# Mutating an antibody Fv against the thioesterase YigI

The target was the medium/long-chain acyl-CoA thioesterase YigI.

Target sequence: MEELKKILYKRIPYYSTLGLELQEIGNGKASFALPLREELMQNGKVHGGVLASLIDSSCACAAISLIYPDGYITTIDLQVEFLKPVSKGRLLCRAKCIKSGKNISFCKAKVWNSDGELICTGSSQLLRIS

Starting Fv, with heavy (HC) and light (LC) chains each numbered sequentially: VH: QVQLQESGPGLVKPSETLSLTCTVSGFSVKKYLVHWVRQAPGKGLEWLGVIYSPGDTMYNTPFTSRLTISVDTSKNQFSLKLSSVTAADTAVYYCARTKKDALGHWGQGTLVTVSS VL: EIVLTQSPDFQSVTPKEKVTITCRASQSVKNDLHWYQQKPDQSPKLLIKHASTLESGIPSRFSGSGSGTDFTLTINSLEAEDAATYYCQQSYAMIQTFGQGTKLEIK

Folding the sequences together gives this model.
């Protein structure tokens, strides 16, 4: 985990920019925590794009965990359902690759607030590009 | 107010499955982050795992093959099952709910003894 | 796994003394470190959350400090009722852990 984490954060500076904290990666699973801060807000609530980025990053890492170091991927579909607004605390996203096809990986993810409430769900398809 | 109450059999035979229930009030089981923690007699606290809405779990590494944490929303109850128990599983078992990331609400605990 | 090491394991103390307990994490937990008190035959009780925030209803003689890897719980002017075991706990990682505990007894 620690070697892959170091590589991912070096390759993807956006993870540090957003403030993502990798919790788990391996066996088609990945989890990120996100401590919330004012820069991530719109009208006192987390911007939807932040949640979309959290889901996309978690799904991508779940897919990468099954193909690294032999492949590279890009997101080709991302769907997000926003269930509950959130304004503070630390979010947890857990993603699972439910099918790792030869060319396309299918992932799902859920996001919880610090009270354990489900605030967002999503799915992603990721294309293997090398 | 938030209340949690553990219940279970008290005595379990080796190799059997330990089953516990945590009955909750004062919060919705649909909005939950409930942890299980145990304490062997005279020993420290050991974190077992956590359950999120609507039923996703994370288990401490030594327990991944033996532990099941679940919820029954119709009964406002969380459950813990630990299979293939030995004397090392003798402990007081607690359920606890988070309050801003810390374990702010604890049940009374229930002692489970594993003995022939 | 993040290991939390408390010091001391045991301390015999006199009322009115200042008591300091330390907790060291094997890697940074930022401020996601919490302190609990457990009296004999009782459930743990949250004292301090996020390293330094006093939980509601806890006497002001308790305070916490630190960040990253090194944390301290302080009891200013110990009272007899403070005889208990104290635990630190981190919630930074998905797999959470407790320190081994520090037992305080009254001399």
């Amino acid at each position: 985990m620690e070697e892959l984490k170091k590589i991912l954060y070096k390759r993807i500076p956006y993870y540090s920019t957003l403030g993502l904290e990798l919790q788990e990666i391996g066996n088609g699973k990945a989890s990120f925590a996100l401590p919330l801060r004012e820069e991530l807000m719109q009208n006192g609530k987390v911007h939807g794009g932040v949640l979309a980025s959290l889901i996309d990053s978690s799904c991508a890492c779940a897919a990468i965990s099954l193909i690294y170091p032999d492949g590279y991927i890009t997101t080709i579909d991302l769907q997000v359902e926003f269930l509950k607004p959130v304004s503070k605390g630390r979010l947890l996203c857990r993603a699972k690759c439910i099918k790792s096809g030869k060319n396309i990986s299918f992932c799902k993810a859920k996001v919880w607030n610090s009270d354990g409430e489900l605030i967002c769900t999503g799915s992603s398809q990721l294309l293997r590009i090398s | 107010q938030v209340q949690l109450q553990e219940s279970g059999p008290g005595l379990v035979k080796p190799s059997e499955t330990l089953s516990l229930t945590c009955t909750v009030s004062g919060f919705s089981v649909k909005k939950y982050l409930v942890h299980w923690v145990r304490q062997a007699p005279g020993k420290g606290l050991e974190w077992l795992g956590v359950i999120y809405s609507p039923g996703d779990t994370m288990y401490n590494t030594p327990f991944t093959s033996r532990l099941t944490i679940s919820v029954d929303t119709s009964k406002n109850q969380f459950s813990l099952k630990l299979s293939s128990v030995t004397a090392a599983d003798t402990a007081v078992y607690y359920c606890a709910r988070t309050k801003k990331d810390a374990l702010g609400h604890w049940g009374q605990g229930t002692l489970v003894t594993v003995s022939s | 796994e993040i290991v939390l090491t408390q010091s001391p394991d045991f301390q015999s103390v006199t009322p009115k003394e200042k008591v300091t307990i330390t907790c060291r994490a094997s890697q940074s937990v930022k401020n996601d470190l919490h302190w609990y008190q457990q009296k004999p035959d009782q459930s743990p009780k949250l004292l301090i959350k996020h390293a330094s925030t006093l939980e509601s209803g806890i006497p002001s003689r308790f305070s916490g400090s630190g960040s990253g890897t090194d944390f301290t719980l302080t009891i200013n002017s110990l009272e007899a009722e403070d005889a208990a075991t104290y635990y630190c706990q981190q919630s930074y990682a998905m797999i959470q852990t407790f320190g081994q505990g520090t037992k305080l007894e009254i001399k």

All structures and binding outcomes here were computed, and none came from measurement.

## Design 1: LC D32Y

LC D32Y was predicted to boost binding greatly and became the running best. In CDR-L1, Asp32 had only grazed target Arg90, whereas Tyr32 packed against it. An aspartate might seem the natural partner for arginine, but it had formed no salt bridge. The larger tyrosine probably reached further and offered a broad face on which the arginine could rest.

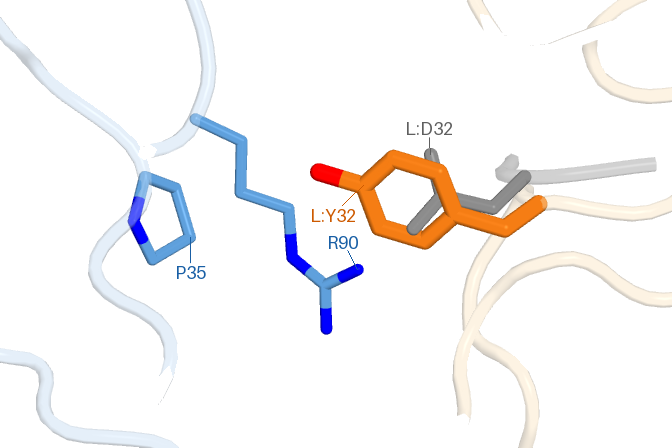
LC D32Y beside target Pro35 and Arg90, with the old side chain in gray, the new one in orange and target residues in blue. In every panel, a dashed line is a polar contact in that particular model; the description keeps to bonds found in a majority of the models.

## Design 2: HC Y52F

With HC Y52F, computed binding went down, and the mutation was dropped. Tyr52 in CDR-H2 lay against target Leu92 and Trp112, but phenylalanine kept only the Trp112 contact. Removing the hydroxyl may have shifted the ring enough to leave the hydrophobic Leu92 less well covered.

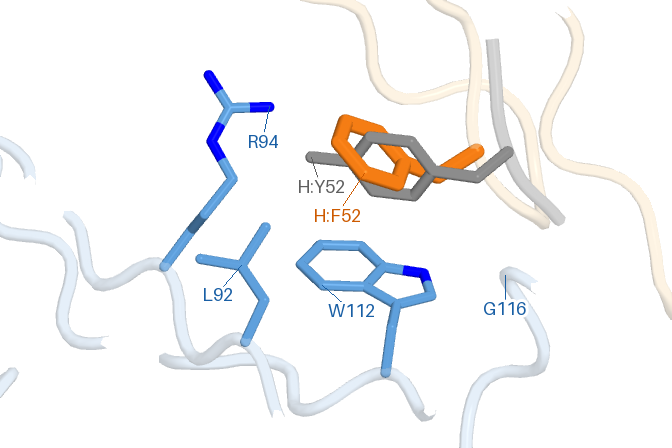
HC Y52F with target Leu92, Arg94, Trp112 and Gly116.

## Design 3: HC Y52L and LC Y32M

Together, HC Y52L and LC Y32M left predicted binding about the same, and neither was kept. LC Met32 still packed against target Arg90. HC Leu52 retained target Trp112 and lost Leu92, as phenylalanine had, but this time HC Met58 gained contact with target Leu92 and Arg94. That may have compensated, although other contacts were lost and the effects of the mutations could not be separated.

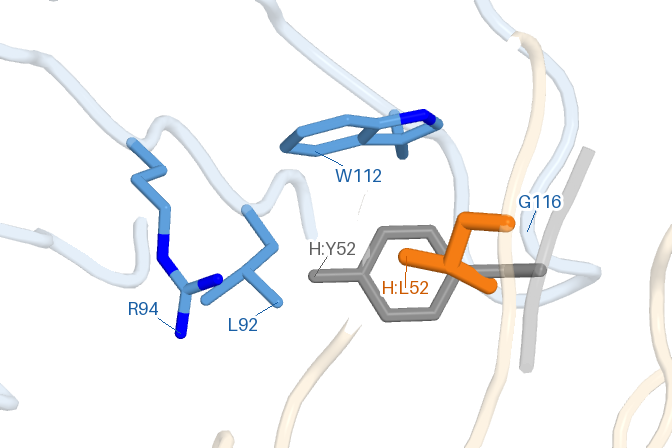
HC Y52L with target Leu92, Arg94, Trp112 and Gly116.

## Design 4: HC K30Y

HC K30Y made little difference to computed binding, so the running best stood. Lys30 in CDR-H1 had no lasting contact with the target, and tyrosine merely brushed target Glu117. The position seemed too peripheral for an aromatic ring to bury useful surface.

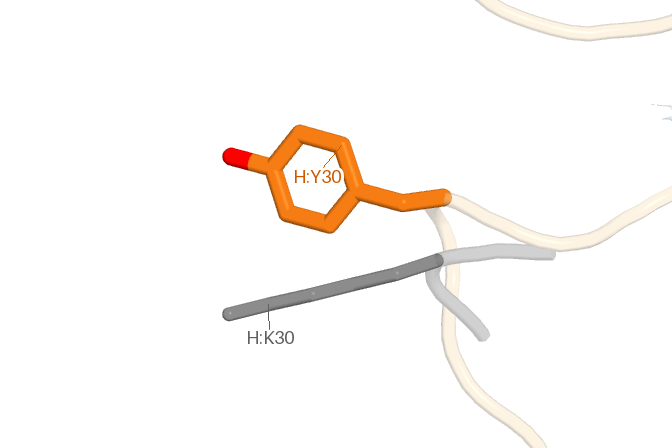
HC K30Y, with no target residue near enough to be drawn.

## Design 5: HC S53P

Predicted binding held steady with HC S53P, which was not adopted. Proline preserved a backbone hydrogen bond to target Trp112 and packed against Trp112 and Gly116, but lost serine's main-chain bond to Gly116. Elsewhere, HC Tyr32 and Lys100 gained contacts with target Asp115. The rearranged contacts apparently brought no net advantage.

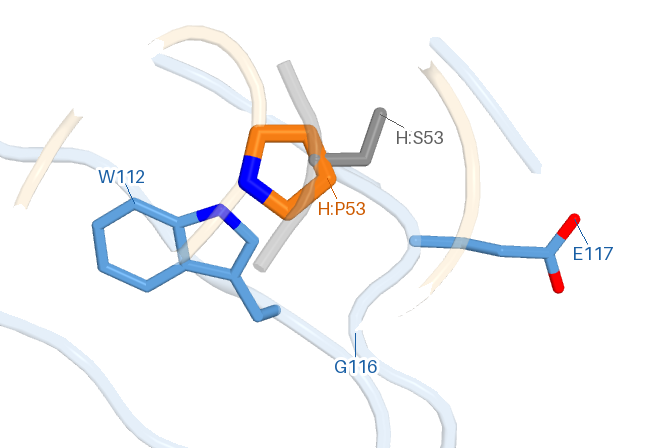
HC S53P beside target Trp112, Gly116 and Glu117.

## Design 6: HC K31N

HC K31N gave neither a better nor a poorer predicted binder and was set aside. Lys31 had rested against target Glu117, whereas Asn31 made a main-chain hydrogen bond with it. Meanwhile, the bond between HC Ser53 and target Gly116 disappeared, suggesting a roughly even exchange.

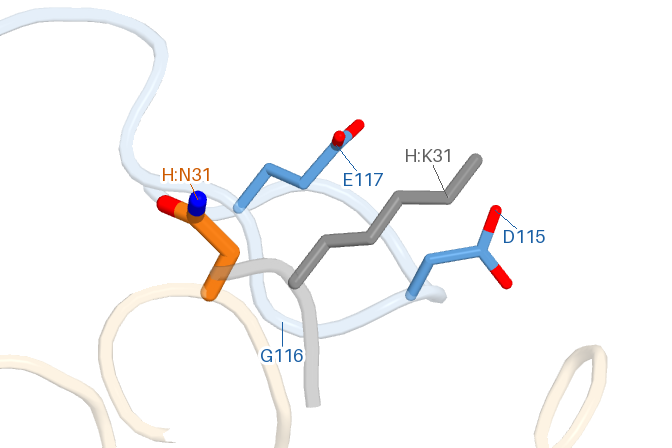
HC K31N near target Asp115, Gly116 and Glu117.

## Design 7: HC S53A and LC Y92L

Combining HC S53A with LC Y92L was predicted to impair binding severely, and both were discarded. In CDR-L3, Leu92 kept the backbone hydrogen bond to target Arg90 but lost tyrosine's packing against target Glu21. LC Met94 also parted from target Ser31. HC Ala53 stayed bonded to target Trp112 but not to Gly116. Since design 6 had tolerated losing that bond, the LC mutation was the likelier cause, though it was not tested alone.

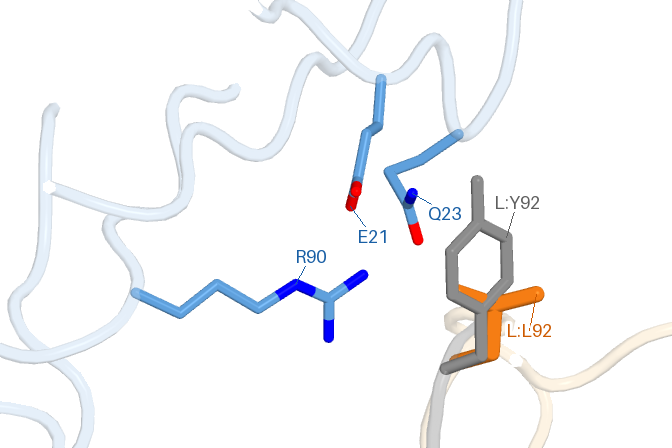
LC Y92L with target Glu21, Gln23 and Arg90.

## Design 8: HC S53T

Computed binding was essentially unchanged by HC S53T, and serine was retained. Threonine, like alanine, held the backbone hydrogen bond to target Trp112 and gave up the one to Gly116. This strengthened the inference that the latter bond contributed little.

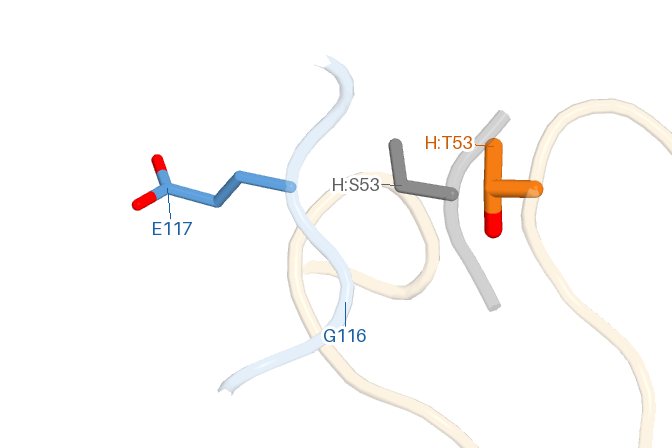
HC S53T beside target Gly116 and Glu117.

## Design 9: LC Y32W

LC Y32W produced a poorer predicted binder than the running best and was rejected. Both rings packed against target Arg90, so the contacts did not explain the decline. The bulkier indole may simply have fitted less comfortably.

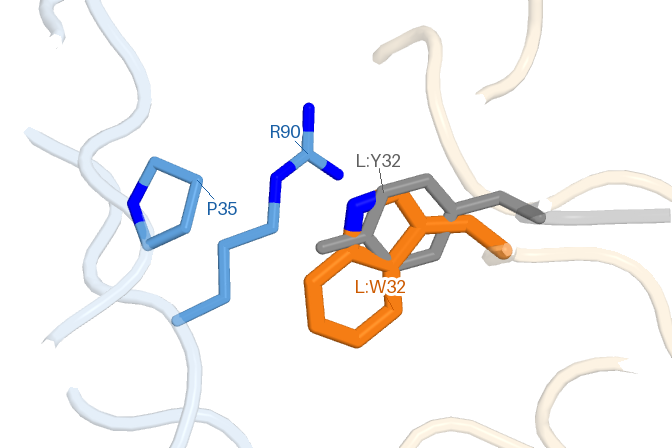
LC Y32W beside target Pro35 and Arg90.

## Design 10: HC D56Y and LC A93Q

When HC D56Y was paired with LC A93Q, computed binding went down sharply, and neither was carried forward. HC Asp56 had formed a salt bridge with target Lys110. Tyrosine replaced it with a hydrogen bond and packing, while remaining against target Trp112. LC residue 93 hardly met target Gln23 in either form.

Losing the charge pair was a plausible cause. However, LC Met94 also lost contact with target Ser31, and a contribution from the neighbouring LC Gln93 could not be excluded.

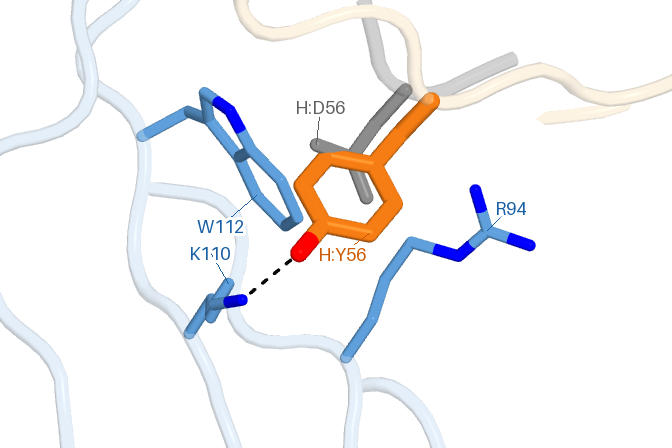
HC D56Y with target Arg94, Lys110 and Trp112.

## Design 11: HC L33F and HC M58K

HC L33F and HC M58K together were predicted to improve binding, and they joined LC D32Y in the running best. HC Leu33 had lain against target Asp115 and Gly116. Phenylalanine instead packed against target Trp112 and Gly116 and made a main-chain hydrogen bond to the glycine. HC Met58 had scarcely reached target Arg94, whereas lysine formed a salt bridge with target Glu24.

The surroundings adjusted too: HC Asp56 gained a salt bridge with target Arg94, while HC Ser53 lost its hydrogen bonds to the target. Aromatic packing and charge pairing could both have helped, but neither mutation was tested separately.

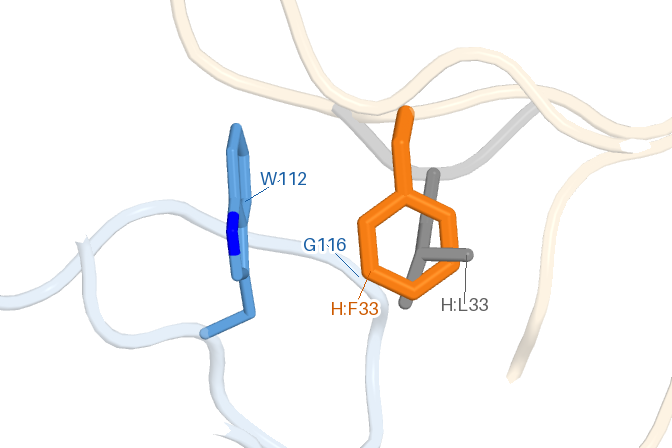
HC L33F with target Trp112 and Gly116, the old binder superimposed on the new pose.

## Design 12: HC K58H and HC T98A

The pair HC K58H and HC T98A was predicted to diminish binding greatly, so the running best stood. His58 traded the salt bridge with target Glu24 for a hydrogen bond to target Arg94, and HC Asp56 lost its hold on that arginine. In CDR-H3, Ala98 lacked the hydroxyl through which threonine had bonded to the backbone of target Asp115 and Gly116. HC Phe33 also slipped off target Trp112. Either mutation, or both, could have been responsible.

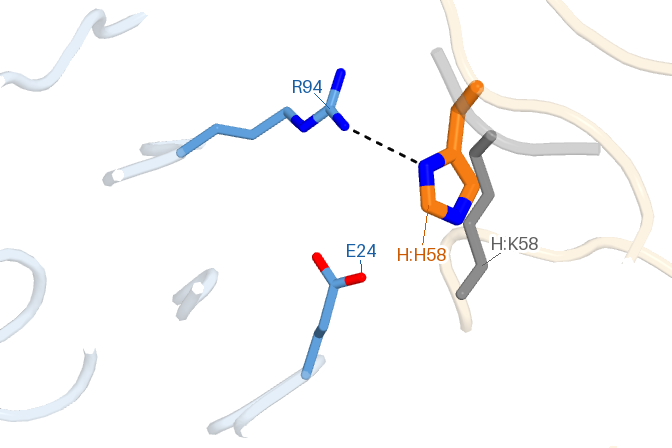
HC K58H near target Glu24 and Arg94.

## Design 13: HC Y52F

Tried again on the current running best, HC Y52F left predicted binding about level and was not kept. Phenylalanine now preserved tyrosine's packing against target Leu92, Arg94 and Trp112, although CDR-L3 lost some packing. The contrast with design 2 suggested that covering target Leu92 mattered more than the hydroxyl itself, and that a mutation's effect depended on its neighbours.

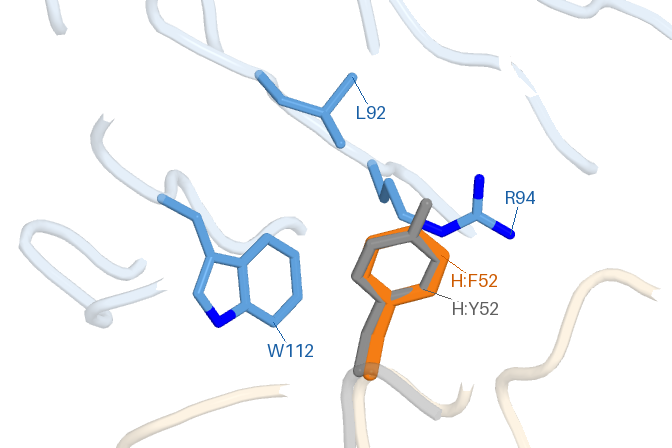
HC Y52F with target Leu92, Arg94 and Trp112.

## Design 14: LC M94L

Computed binding went up with LC M94L, which entered the running best. Met94 had packed against target Gln23 and Arg94, whereas leucine nestled against target Gln23, Glu24 and Leu92. Its branched, less flexible side chain probably suited this patch of strands better. HC Lys100 also gained a main-chain hydrogen bond with target Ser114.

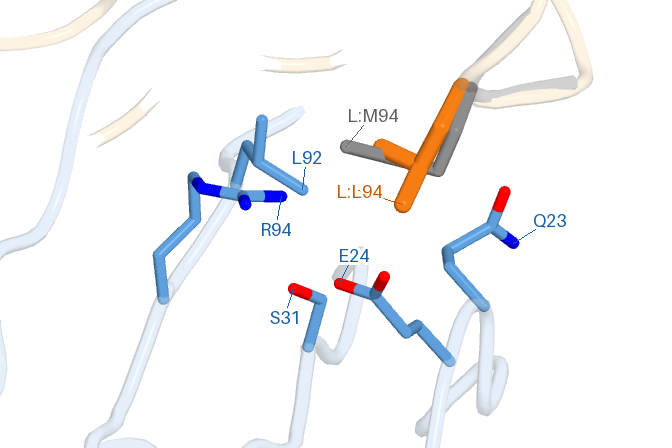
LC M94L among target Gln23, Glu24, Ser31, Leu92 and Arg94.

## Design 15: HC K99H

HC K99H had no appreciable effect on predicted binding and was left out. Lysine and histidine alike only skimmed target Ser114 and Asp115, so this CDR-H3 side chain appeared to do little at the interface.

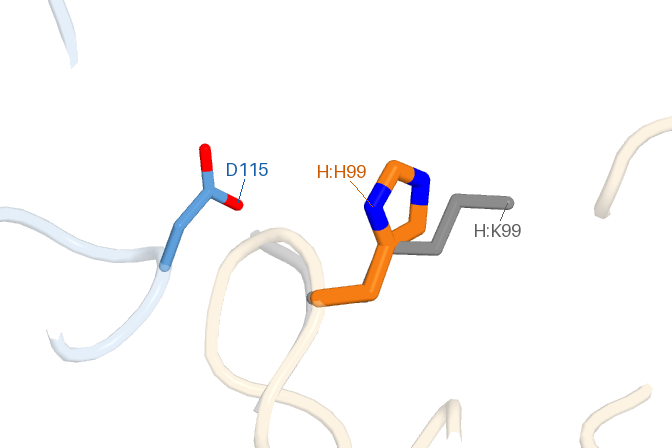
HC K99H near target Asp115.

## Design 16: HC K30G

With HC K30G, computed binding stayed much the same, and the running best was retained. Lys30 had only glancing contact with target Leu118, and glycine made no stable contact. Hydrogen bonds from HC Phe33 and Thr98 to target Gly116 were also lost, without evident cost.

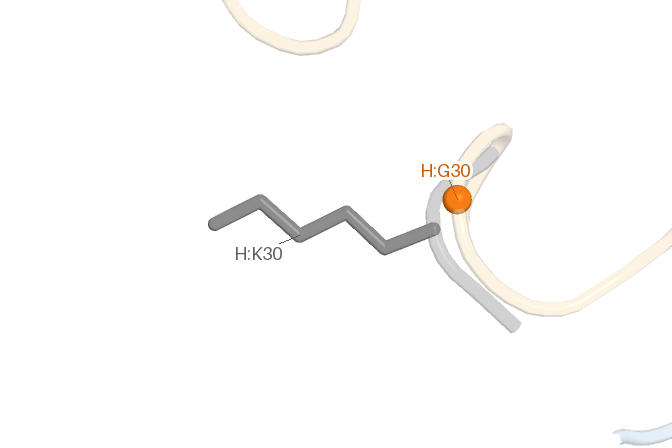
HC K30G, with no target residue close enough to appear.

## What the predictions favored

Design 14 was the best overall and a far better predicted binder than the start. It carried HC L33F, HC M58K, LC D32Y and LC M94L.

Final sequence: VH: QVQLQESGPGLVKPSETLSLTCTVSGFSVKKYFVHWVRQAPGKGLEWLGVIYSPGDTKYNTPFTSRLTISVDTSKNQFSLKLSSVTAADTAVYYCARTKKDALGHWGQGTLVTVSS VL: EIVLTQSPDFQSVTPKEKVTITCRASQSVKNYLHWYQQKPDQSPKLLIKHASTLESGIPSRFSGSGSGTDFTLTINSLEAEDAATYYCQQSYALIQTFGQGTKLEIK

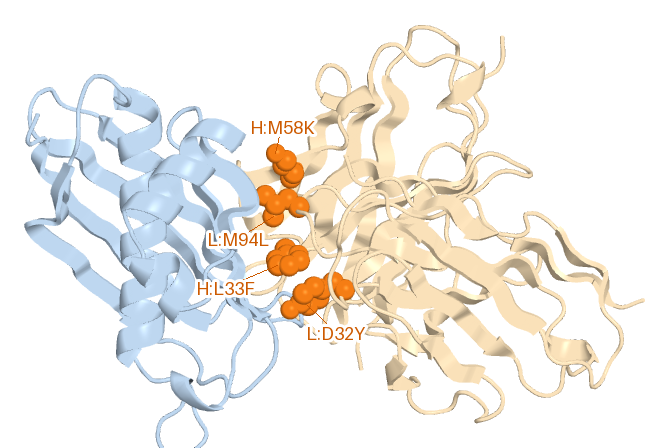
The final complex, with the target in pale blue, the binder in pale orange and side chains that differ from the start as orange spheres.

On the LC, the predictions favored tyrosine at position 32 against target Arg90, in preference to aspartate or tryptophan, and leucine at 94 against target Gln23, Glu24 and Leu92. Single mutations supported both choices. LC Tyr92 also engaged target Arg90, and LC Lys30 paired with target Glu21.

On the HC, they favored aromatic rings at 33 and 52, together covering target Trp112 and Leu92. Complementary charges accompanied them, with HC Asp56 facing target Arg94 and HC Lys58 facing target Glu24. HC Thr98, Lys100 and Asp101 held the target's Ser114 to Gly116 loop through hydrogen bonds. The preferences at HC 33, 56, 58 and 98 and at LC 92 were less certain because they came from paired mutations.

Substitutions at HC 30, 31, 53 and 99 offered no predicted gain. The changes to avoid, as modelled, were those that uncovered target Leu92, enlarged LC Tyr32, removed the LC Tyr92 ring or the HC Thr98 hydroxyl, or took the charge from HC Asp56 or Lys58.